# A helical minibinder against the PTS system glucose-specific EIIA component

The surface that this minibinder covers comprises the target's N-terminal segment, a short helix with the hydrophobic loop that follows it, and a polar edge bearing glutamine and histidine. The target is the PTS system glucose-specific EIIA component from Bowmanella, possibly a single domain of it.

Target sequence: MWDPCDLVSPLAPESSRLQLDVLAPVSGKVGLLDAVPSSAFANGLFGVGIAIDMAGHRLQAPFDGILQDHTVSGEQLRLRSKQGLELLIQLGIDSHKLMGEGFKAKLRRGQTFTQGQALMDFDLNLLKRRFGIAHCLVLTSQTSKLSGIQAHCQSMLAMQEPCMTLHFR

Starting binder, 70 residues: MDILEGVEGMTPEEMEEFLLRVLKRHPDLSRREKIAIIARGVRKAGFSNSEMVEIFDKVWDAFDEWKRSQ

Predicted starting complex, target first:
Amino acid sequence: MWDPCDLVSPLAPESSRLQLDVLAPVSGKVGLLDAVPSSAFANGLFGVGIAIDMAGHRLQAPFDGILQDHTVSGEQLRLRSKQGLELLIQLGIDSHKLMGEGFKAKLRRGQTFTQGQALMDFDLNLLKRRFGIAHCLVLTSQTSKLSGIQAHCQSMLAMQEPCMTLHFR
Amino acid sequence: MDILEGVEGMTPEEMEEFLLRVLKRHPDLSRREKIAIIARGVRKAGFSNSEMVEIFDKVWDAFDEWKRSQ
Repeated sequence: MWDPCDLVSPLAPESSRLQLDVLAPVSGKVGLLDAVPSSAFANGLFGVGIAIDMAGHRLQAPFDGILQDHTVSGEQLRLRSKQGLELLIQLGIDSHKLMGEGFKAKLRRGQTFTQGQALMDFDLNLLKRRFGIAHCLVLTSQTSKLSGIQAHCQSMLAMQEPCMTLHFR
Repeated sequence: MDILEGVEGMTPEEMEEFLLRVLKRHPDLSRREKIAIIARGVRKAGFSNSEMVEIFDKVWDAFDEWKRSQ
């Protein structure tokens, strides 16, 4: 049994042998999962990481990799980097209720992508109108080798700065 | 005996009711223990990701409300 909320902090962990930056895949304000209005996501049902209060309408690939899967409605994507990092990206919390409205996938399951490539266009105004705040969650379940995840809690543009740094023990 | 034995085949509503009963029988569980029970239950039953979110949220919120009323 693990508590995913213990790994994520704005501060770098005391011990860090290797670091891996994850670029912000959408523009917005980065924060911790405790601000997310879903107990499931906030408590790490699909992994741990950060939440971006979105200010953009396009999701871009944070690294070179492959699209392992996405939900039929498009709101949840599973990515794997060339180095083996797996991310789950969630666009909005209750956004599955849109049944695909406002989402335009740019790739199919199994297709590769390069860093910065468009993965999804979405209607941010629709998300905010229907659900209030619209978060992009950037999550990983690969936590056993991590000493911590450093959240870079500030506003940032997509692909310009890391939203989080993975620290390995 | 695994407290989650037999959850396969439950509907979302049945899972919500079942998990809430389990949590109420063990009101002193830590936050980590509650998360693990709910997460294992919804994963073991094989619900879709959106169903798992909805079940988790409903059970978590219902238990917190019940706990506050005690």

All structures and binding changes described here are computed predictions, not experimental observations. In each round, a script applies mutations to the best design so far, called the parent. Mutations always refer to the binder.

## Helix 2 and the target's N-terminal segment

Round 1. With Ile35Val in place, the binder is predicted to bind far better. Both side chains rest against target Asn43 from helix 2. Nearby, binder Arg31 trades its hydrogen bond to Asn43 for packing, and gains contact with target Cys5 and a salt bridge to Asp6. The smaller valine may give the arginine room to settle. This design becomes the parent.

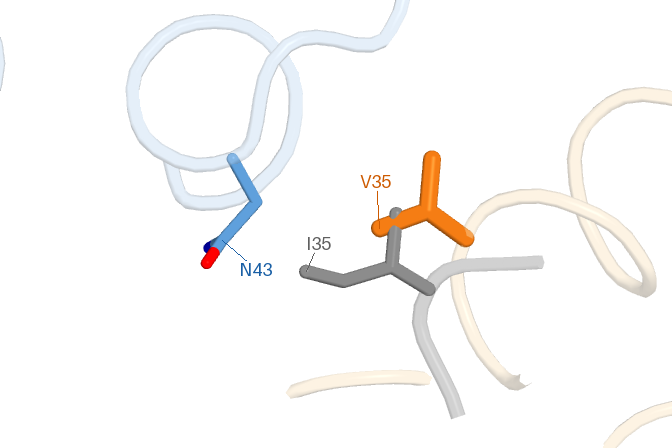
Ile35Val beside target Asn43, with the old side chain gray, the new one orange and target residues blue. Only one of the repeated predictions is pictured each time, with dashes for its possible hydrogen bonds; the text follows the consensus of the predictions, so the two can differ.

Round 2. If Arg31Leu + Arg32Pro + Asn49Thr is introduced, binding is expected to be far worse. Leucine cannot keep the salt bridges to target Asp3 and Asp6, and proline, which may also strain helix 2, contacts only Asp3. In helix 3, binder Thr49 preserves the contacts with target Phe46 and Gln76, so helix 2 is the likelier source of the loss. The parent is retained.

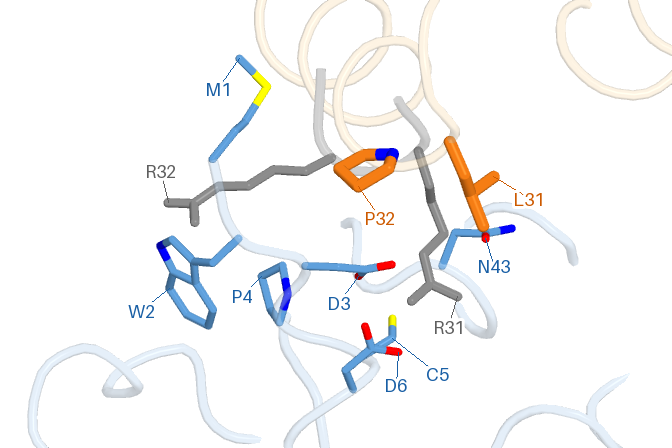
Arg31Leu and Arg32Pro with target Met1 to Asp6 and Asn43.

Round 3. Put simply, Arg31Gly + Glu54Arg + Asp61Val makes the modelled binder hold much less tightly. The salt bridges from position 31 disappear, as do hydrogen bonds from helix 3 to target His96 and Ser39, and the binder shifts on the surface. No single mutation can be blamed, and none is kept.

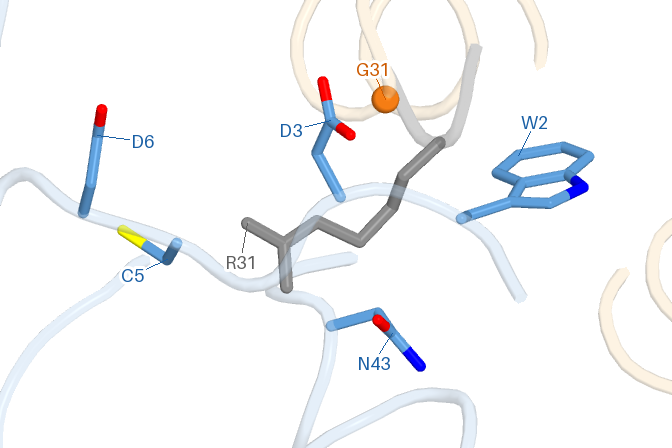
Arg31Gly with target Trp2, Asp3, Cys5, Asp6 and Asn43.

## The target's short helix and hydrophobic loop

Round 4. On this prediction, Met52Gln would leave binding about the same. The helix 3 methionine lies against target Phe46, whereas the more polar glutamine only grazes Leu45 and Phe46. This packing apparently contributes little, and the parent stays.

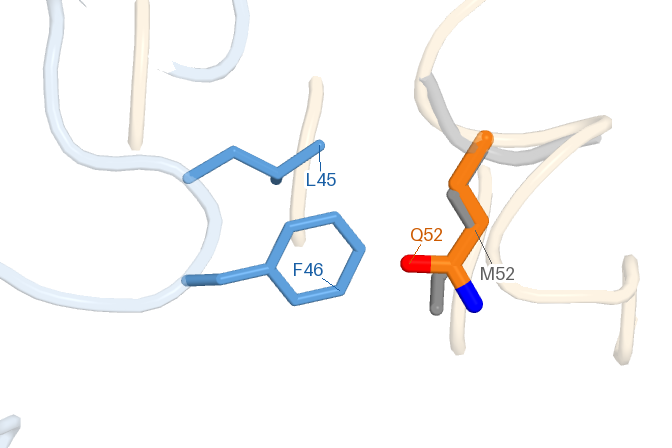
Met52Gln beside target Leu45 and Phe46.

Round 5. With Arg32Ala + Ala39Arg in place, predicted binding improves. Binder Ala32 still touches target Met1 and Asp3 but gives up Trp2 and Pro4. Further along helix 2, where alanine scarcely reaches target Leu45, the new arginine lies against it and hydrogen-bonds to the backbone of Gly44 and Leu45, while binder Arg43 loses its own bond there. A long donor suits exposed loop carbonyls and may explain the gain, although it is not tested alone. Both mutations are carried forward.

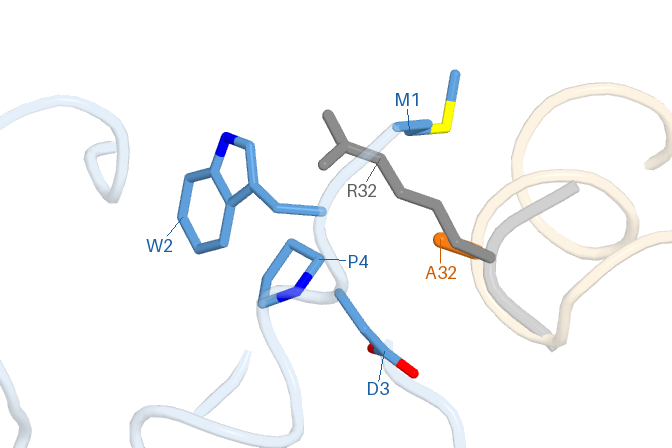
Arg32Ala with target Met1, Trp2, Asp3 and Pro4.

Round 6. If Asp57Glu + Asp61Leu is introduced, the binder is predicted to bind about equally well. Glutamate keeps the hydrogen bond to target Ser38 but not those to the backbone of Ser39 and Ala40, and leucine drops the bond to Ser39. This stretch of helix 3 seems tolerant. The parent is unchanged.

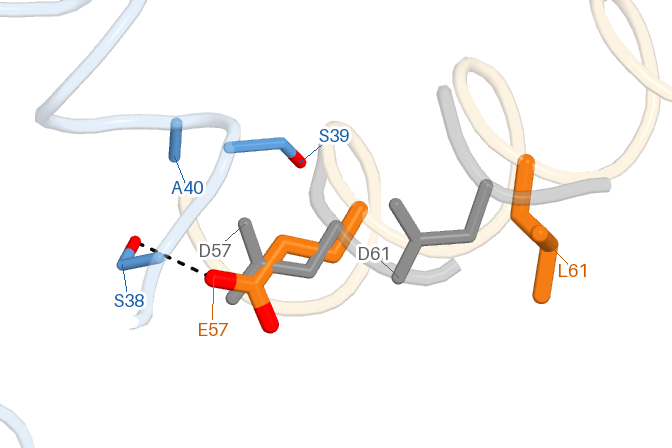
Asp57Glu and Asp61Leu with target Ser38, Ser39 and Ala40.

Round 7. Lys67Arg leaves the modelled binder holding about as tightly as before. Neither residue makes lasting contact with the target from the end of helix 3, and the charge is conserved. The mutation is not adopted.

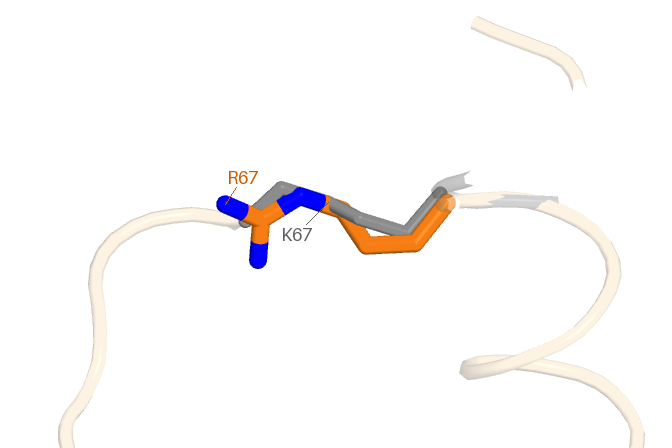
Lys67Arg, with no target residue close enough to draw.

Round 8. By computation, Leu4Thr + Met52Gln + Asp57Asn would make little difference to binding. Binder loop position 4 stays off the interface, and Gln52 again only brushes the target. Binder Asn57 keeps the hydrogen bonds to target Ser38 and the backbone of Ser39 and Ala40, suggesting that they need no negative charge. The parent stands.

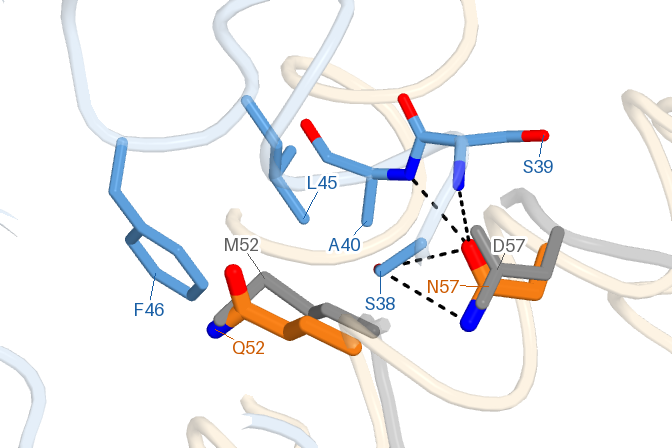
Asp57Asn and Met52Gln with target Ser38 to Ala40, Leu45 and Phe46.

Round 9. With Ser30Pro in place, expected binding is essentially unchanged. This serine, in the loop before helix 2, has only a glancing contact with target Met1, which proline loses at no apparent cost. It is not kept.

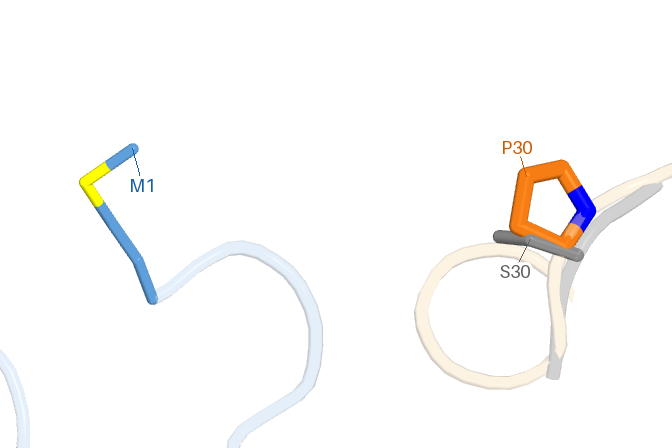
Ser30Pro near target Met1.

Round 10. If Glu33Leu + Arg39Met is introduced, the binder is predicted to bind far worse. Binder Leu33 still meets target Met1. Methionine preserves packing against target Leu45 but cannot donate hydrogen bonds to the loop backbone, a likely cause of the decline. Binder Glu54 also loses its bond to target His96. The pair is discarded.

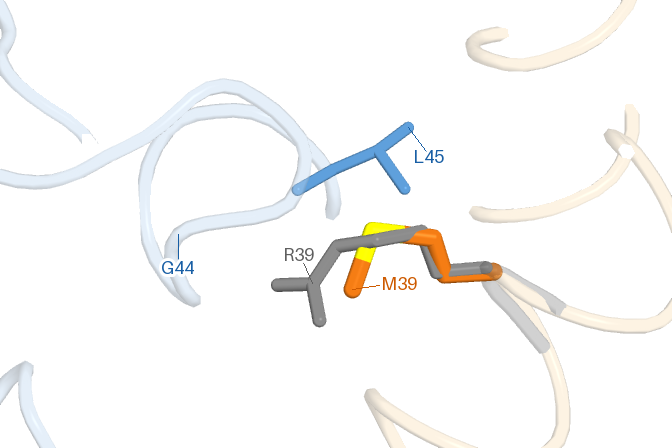
Arg39Met with target Gly44 and Leu45.

Round 11. Put simply, Val42Thr + Ser48Pro + Asp57Asn is predicted to tighten binding. Binder positions 42 and 48 have no persistent target contact before or after. Binder Asn57 retains the aspartate's hydrogen bonds, and Met52 gains packing against target Leu45. Proline might stiffen the loop leading into helix 3, but the contacts do not clearly explain the gain. All three mutations enter the parent.

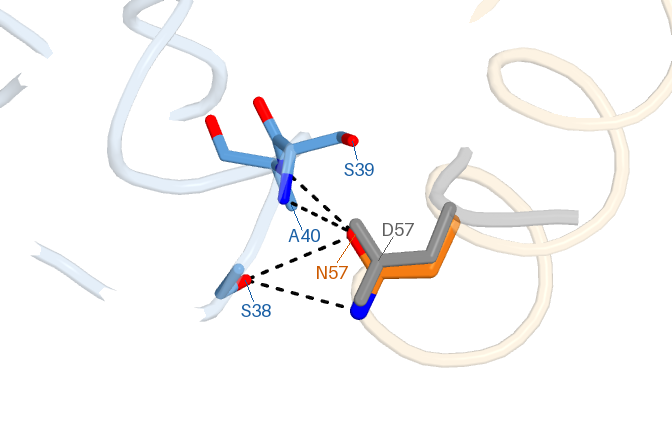
Asp57Asn with target Ser38, Ser39 and Ala40.

## The aromatic face of helix 3 and the interface edges

Round 12. On this prediction, Phe56Val + Trp60Thr would make binding far weaker. In the parent, these aromatic residues together cover target Ser39, Ala40, Asn43 and Leu45. The variant cannot be placed reliably, so its contacts are unknown. Small, β-branched residues probably cover less surface and support the helix less well. The parent is retained.

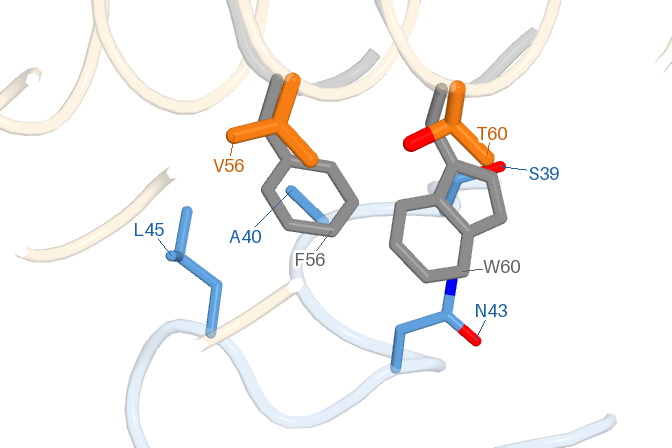
Phe56Val and Trp60Thr with target Ser39, Ala40, Asn43 and Leu45.

Round 13. With Arg31Trp + Ala32Leu + Asn49Trp in place, computed binding is much worse. Binder Trp49 extends its contacts to target Phe41, Glu75, Gln90 and His96. However, binder Trp31 forfeits the salt bridges to target Asp3 and Asp6, and the new leucine meets Pro4 instead of Asp3. The wider packing apparently cannot offset the other changes, and the set is dropped.

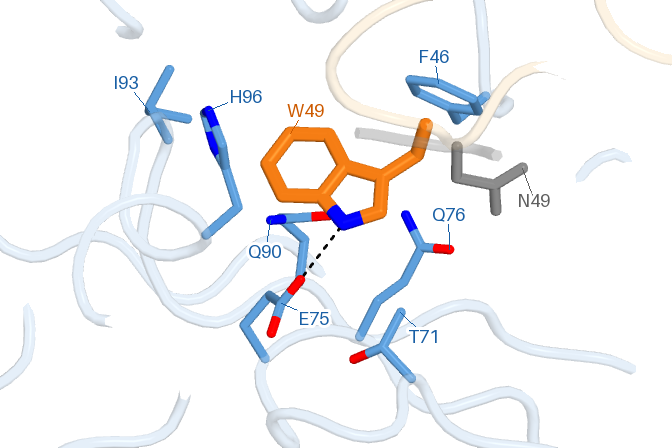
Asn49Trp among target residues including Phe46, Glu75, Gln76, Gln90 and His96.

Round 14. If Val35Phe + Asn49Trp is introduced, far worse binding is expected. The parent's residues meet target Asn43, Phe46 and Gln76, but no dependable arrangement emerges for the variant. Crowding at position 35 would fit the advantage of valine over isoleucine, although tryptophan may also contribute. Neither is kept.

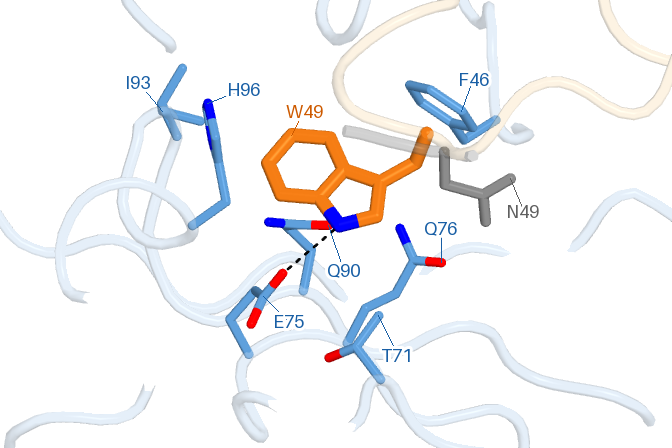
Asn49Trp with nearby target residues, including Phe46, Gln76 and His96.

Round 15. Phe56Met leaves the predicted grip on the target much as before. Methionine keeps contact with target Ala40 and Leu45 while losing Ser39 and Asn43. A flexible hydrophobic side chain thus seems sufficient here while binder Trp60 remains. The parent keeps phenylalanine.

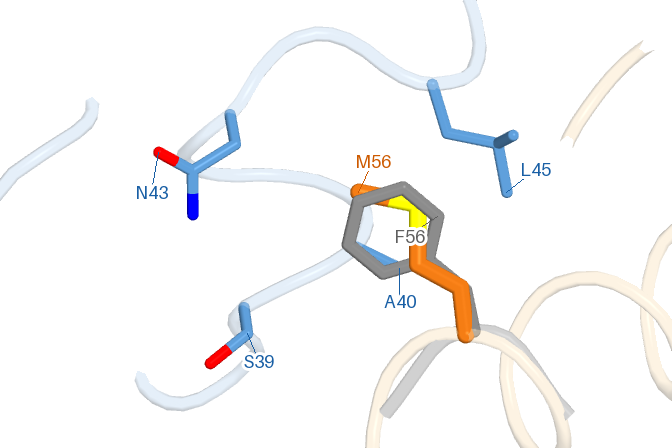
Phe56Met with target Ser39, Ala40, Asn43 and Leu45.

Round 16. As modelled, Glu33Lys + Ser50Asn + Phe56Leu would make binding weaker. Lysine loses target Met1, leucine loses target Asn43, and the new asparagine still meets target His96. Binder Asn49 also stops packing against target Gln76. These modest losses may add up, but their effects cannot be separated. The parent stays.

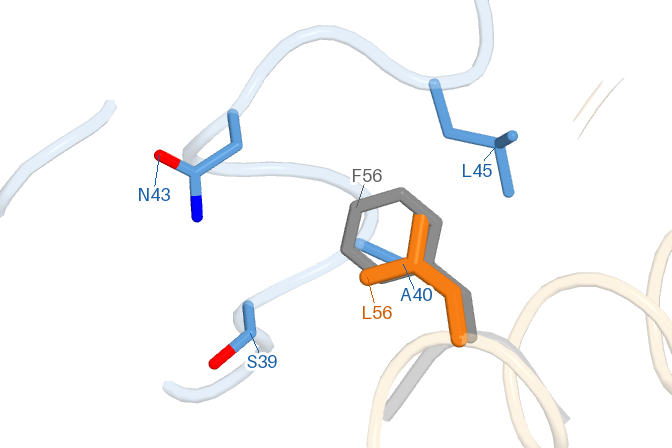
Phe56Leu with target Ser39, Ala40, Asn43 and Leu45.

Round 17. With Asn49Tyr + Ser50His in place, predicted binding is about the same. Tyrosine spreads further and hydrogen-bonds to target Glu75 and Gln90 instead of Gln76, while histidine stays against target His96. Losses elsewhere, including the bond from binder Glu54 to His96, may cancel any benefit. The pair is not adopted.

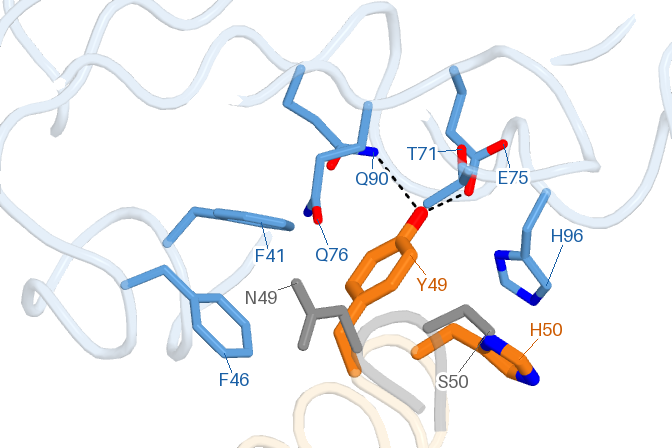
Asn49Tyr and Ser50His with target residues including Phe46, Glu75, Gln76, Gln90 and His96.

Round 18. If Arg31Trp + Arg39Glu is introduced, the binder is computed to bind far worse. Both new residues touch the target, and tryptophan hydrogen-bonds to its Asn43. Yet the salt bridges to target Asp3 and Asp6 and the bonds to the Gly44 and Leu45 backbone vanish, and the binder moves. Glutamate is probably a poor partner for backbone carbonyls. Both arginines are retained.

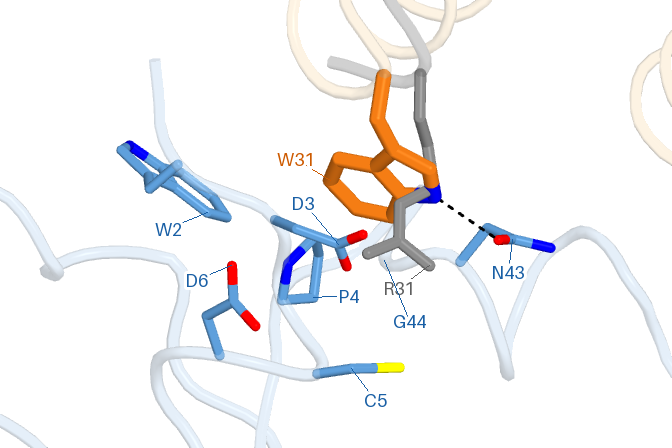
Arg31Trp with target Trp2 to Asp6, Asn43 and Gly44.

Round 19. Put simply, Glu33Tyr + Arg39Lys + Ser50Ala leaves predicted binding about as tight as before. Tyrosine loses target Met1, and alanine still contacts target His96. Lysine keeps both the packing and the backbone bond at target Leu45, though not the bond to Gly44, suggesting that another long, positive donor can serve. The parent is unchanged.

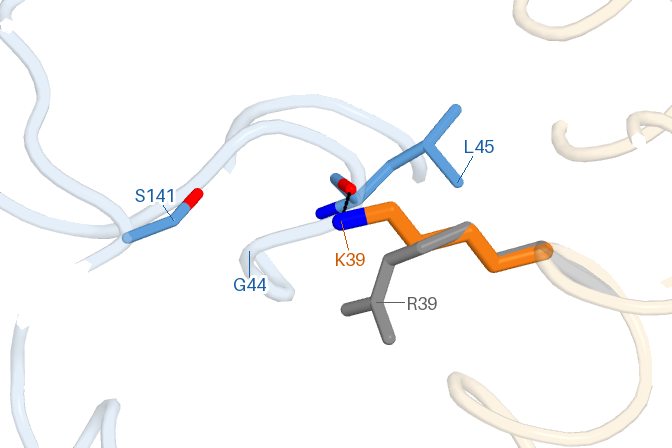
Arg39Lys with target Gly44, Leu45 and Ser141.

## The whole interface

The best design comes from round 11 and carries Arg32Ala + Ile35Val + Ala39Arg + Val42Thr + Ser48Pro + Asp57Asn. It is predicted to bind far better than the starting binder, with a confidently modelled interface.

Final sequence: MDILEGVEGMTPEEMEEFLLRVLKRHPDLSRAEKVAIIRRGTRKAGFPNSEMVEIFNKVWDAFDEWKRSQ

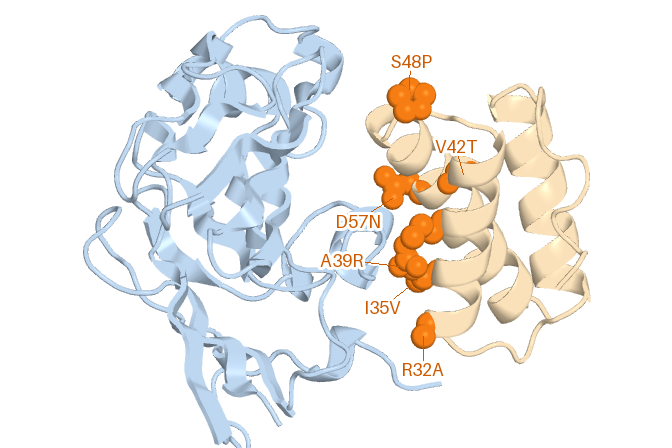
The final complex, with the target pale blue, the binder pale orange and side chains that differ from the start as orange spheres.

On binder helix 2, the predictions favor arginine at 31 to pair with target Asp3 and Asp6, a compact valine at 35 against target Asn43, and arginine or lysine at 39 to bond with the backbone around target Leu45. Of these, only the valine is tested in isolation.

On helix 3, they favor large hydrophobic residues over the target's short helix: phenylalanine or methionine at 56, alongside tryptophan at 60. Binder Val53 sits against target Ala40, Phe41 and Phe46 but is never varied. Position 57 accepts asparagine, aspartate or glutamate as a partner for target Ser38, while 52 and 61 appear tolerant and a larger residue at 49 brings no demonstrated gain.

The combinations to avoid, on these predictions, are those that remove the positive charge at binder position 31 or 39, add bulk at both 35 and 49, or shrink 56 and 60 together.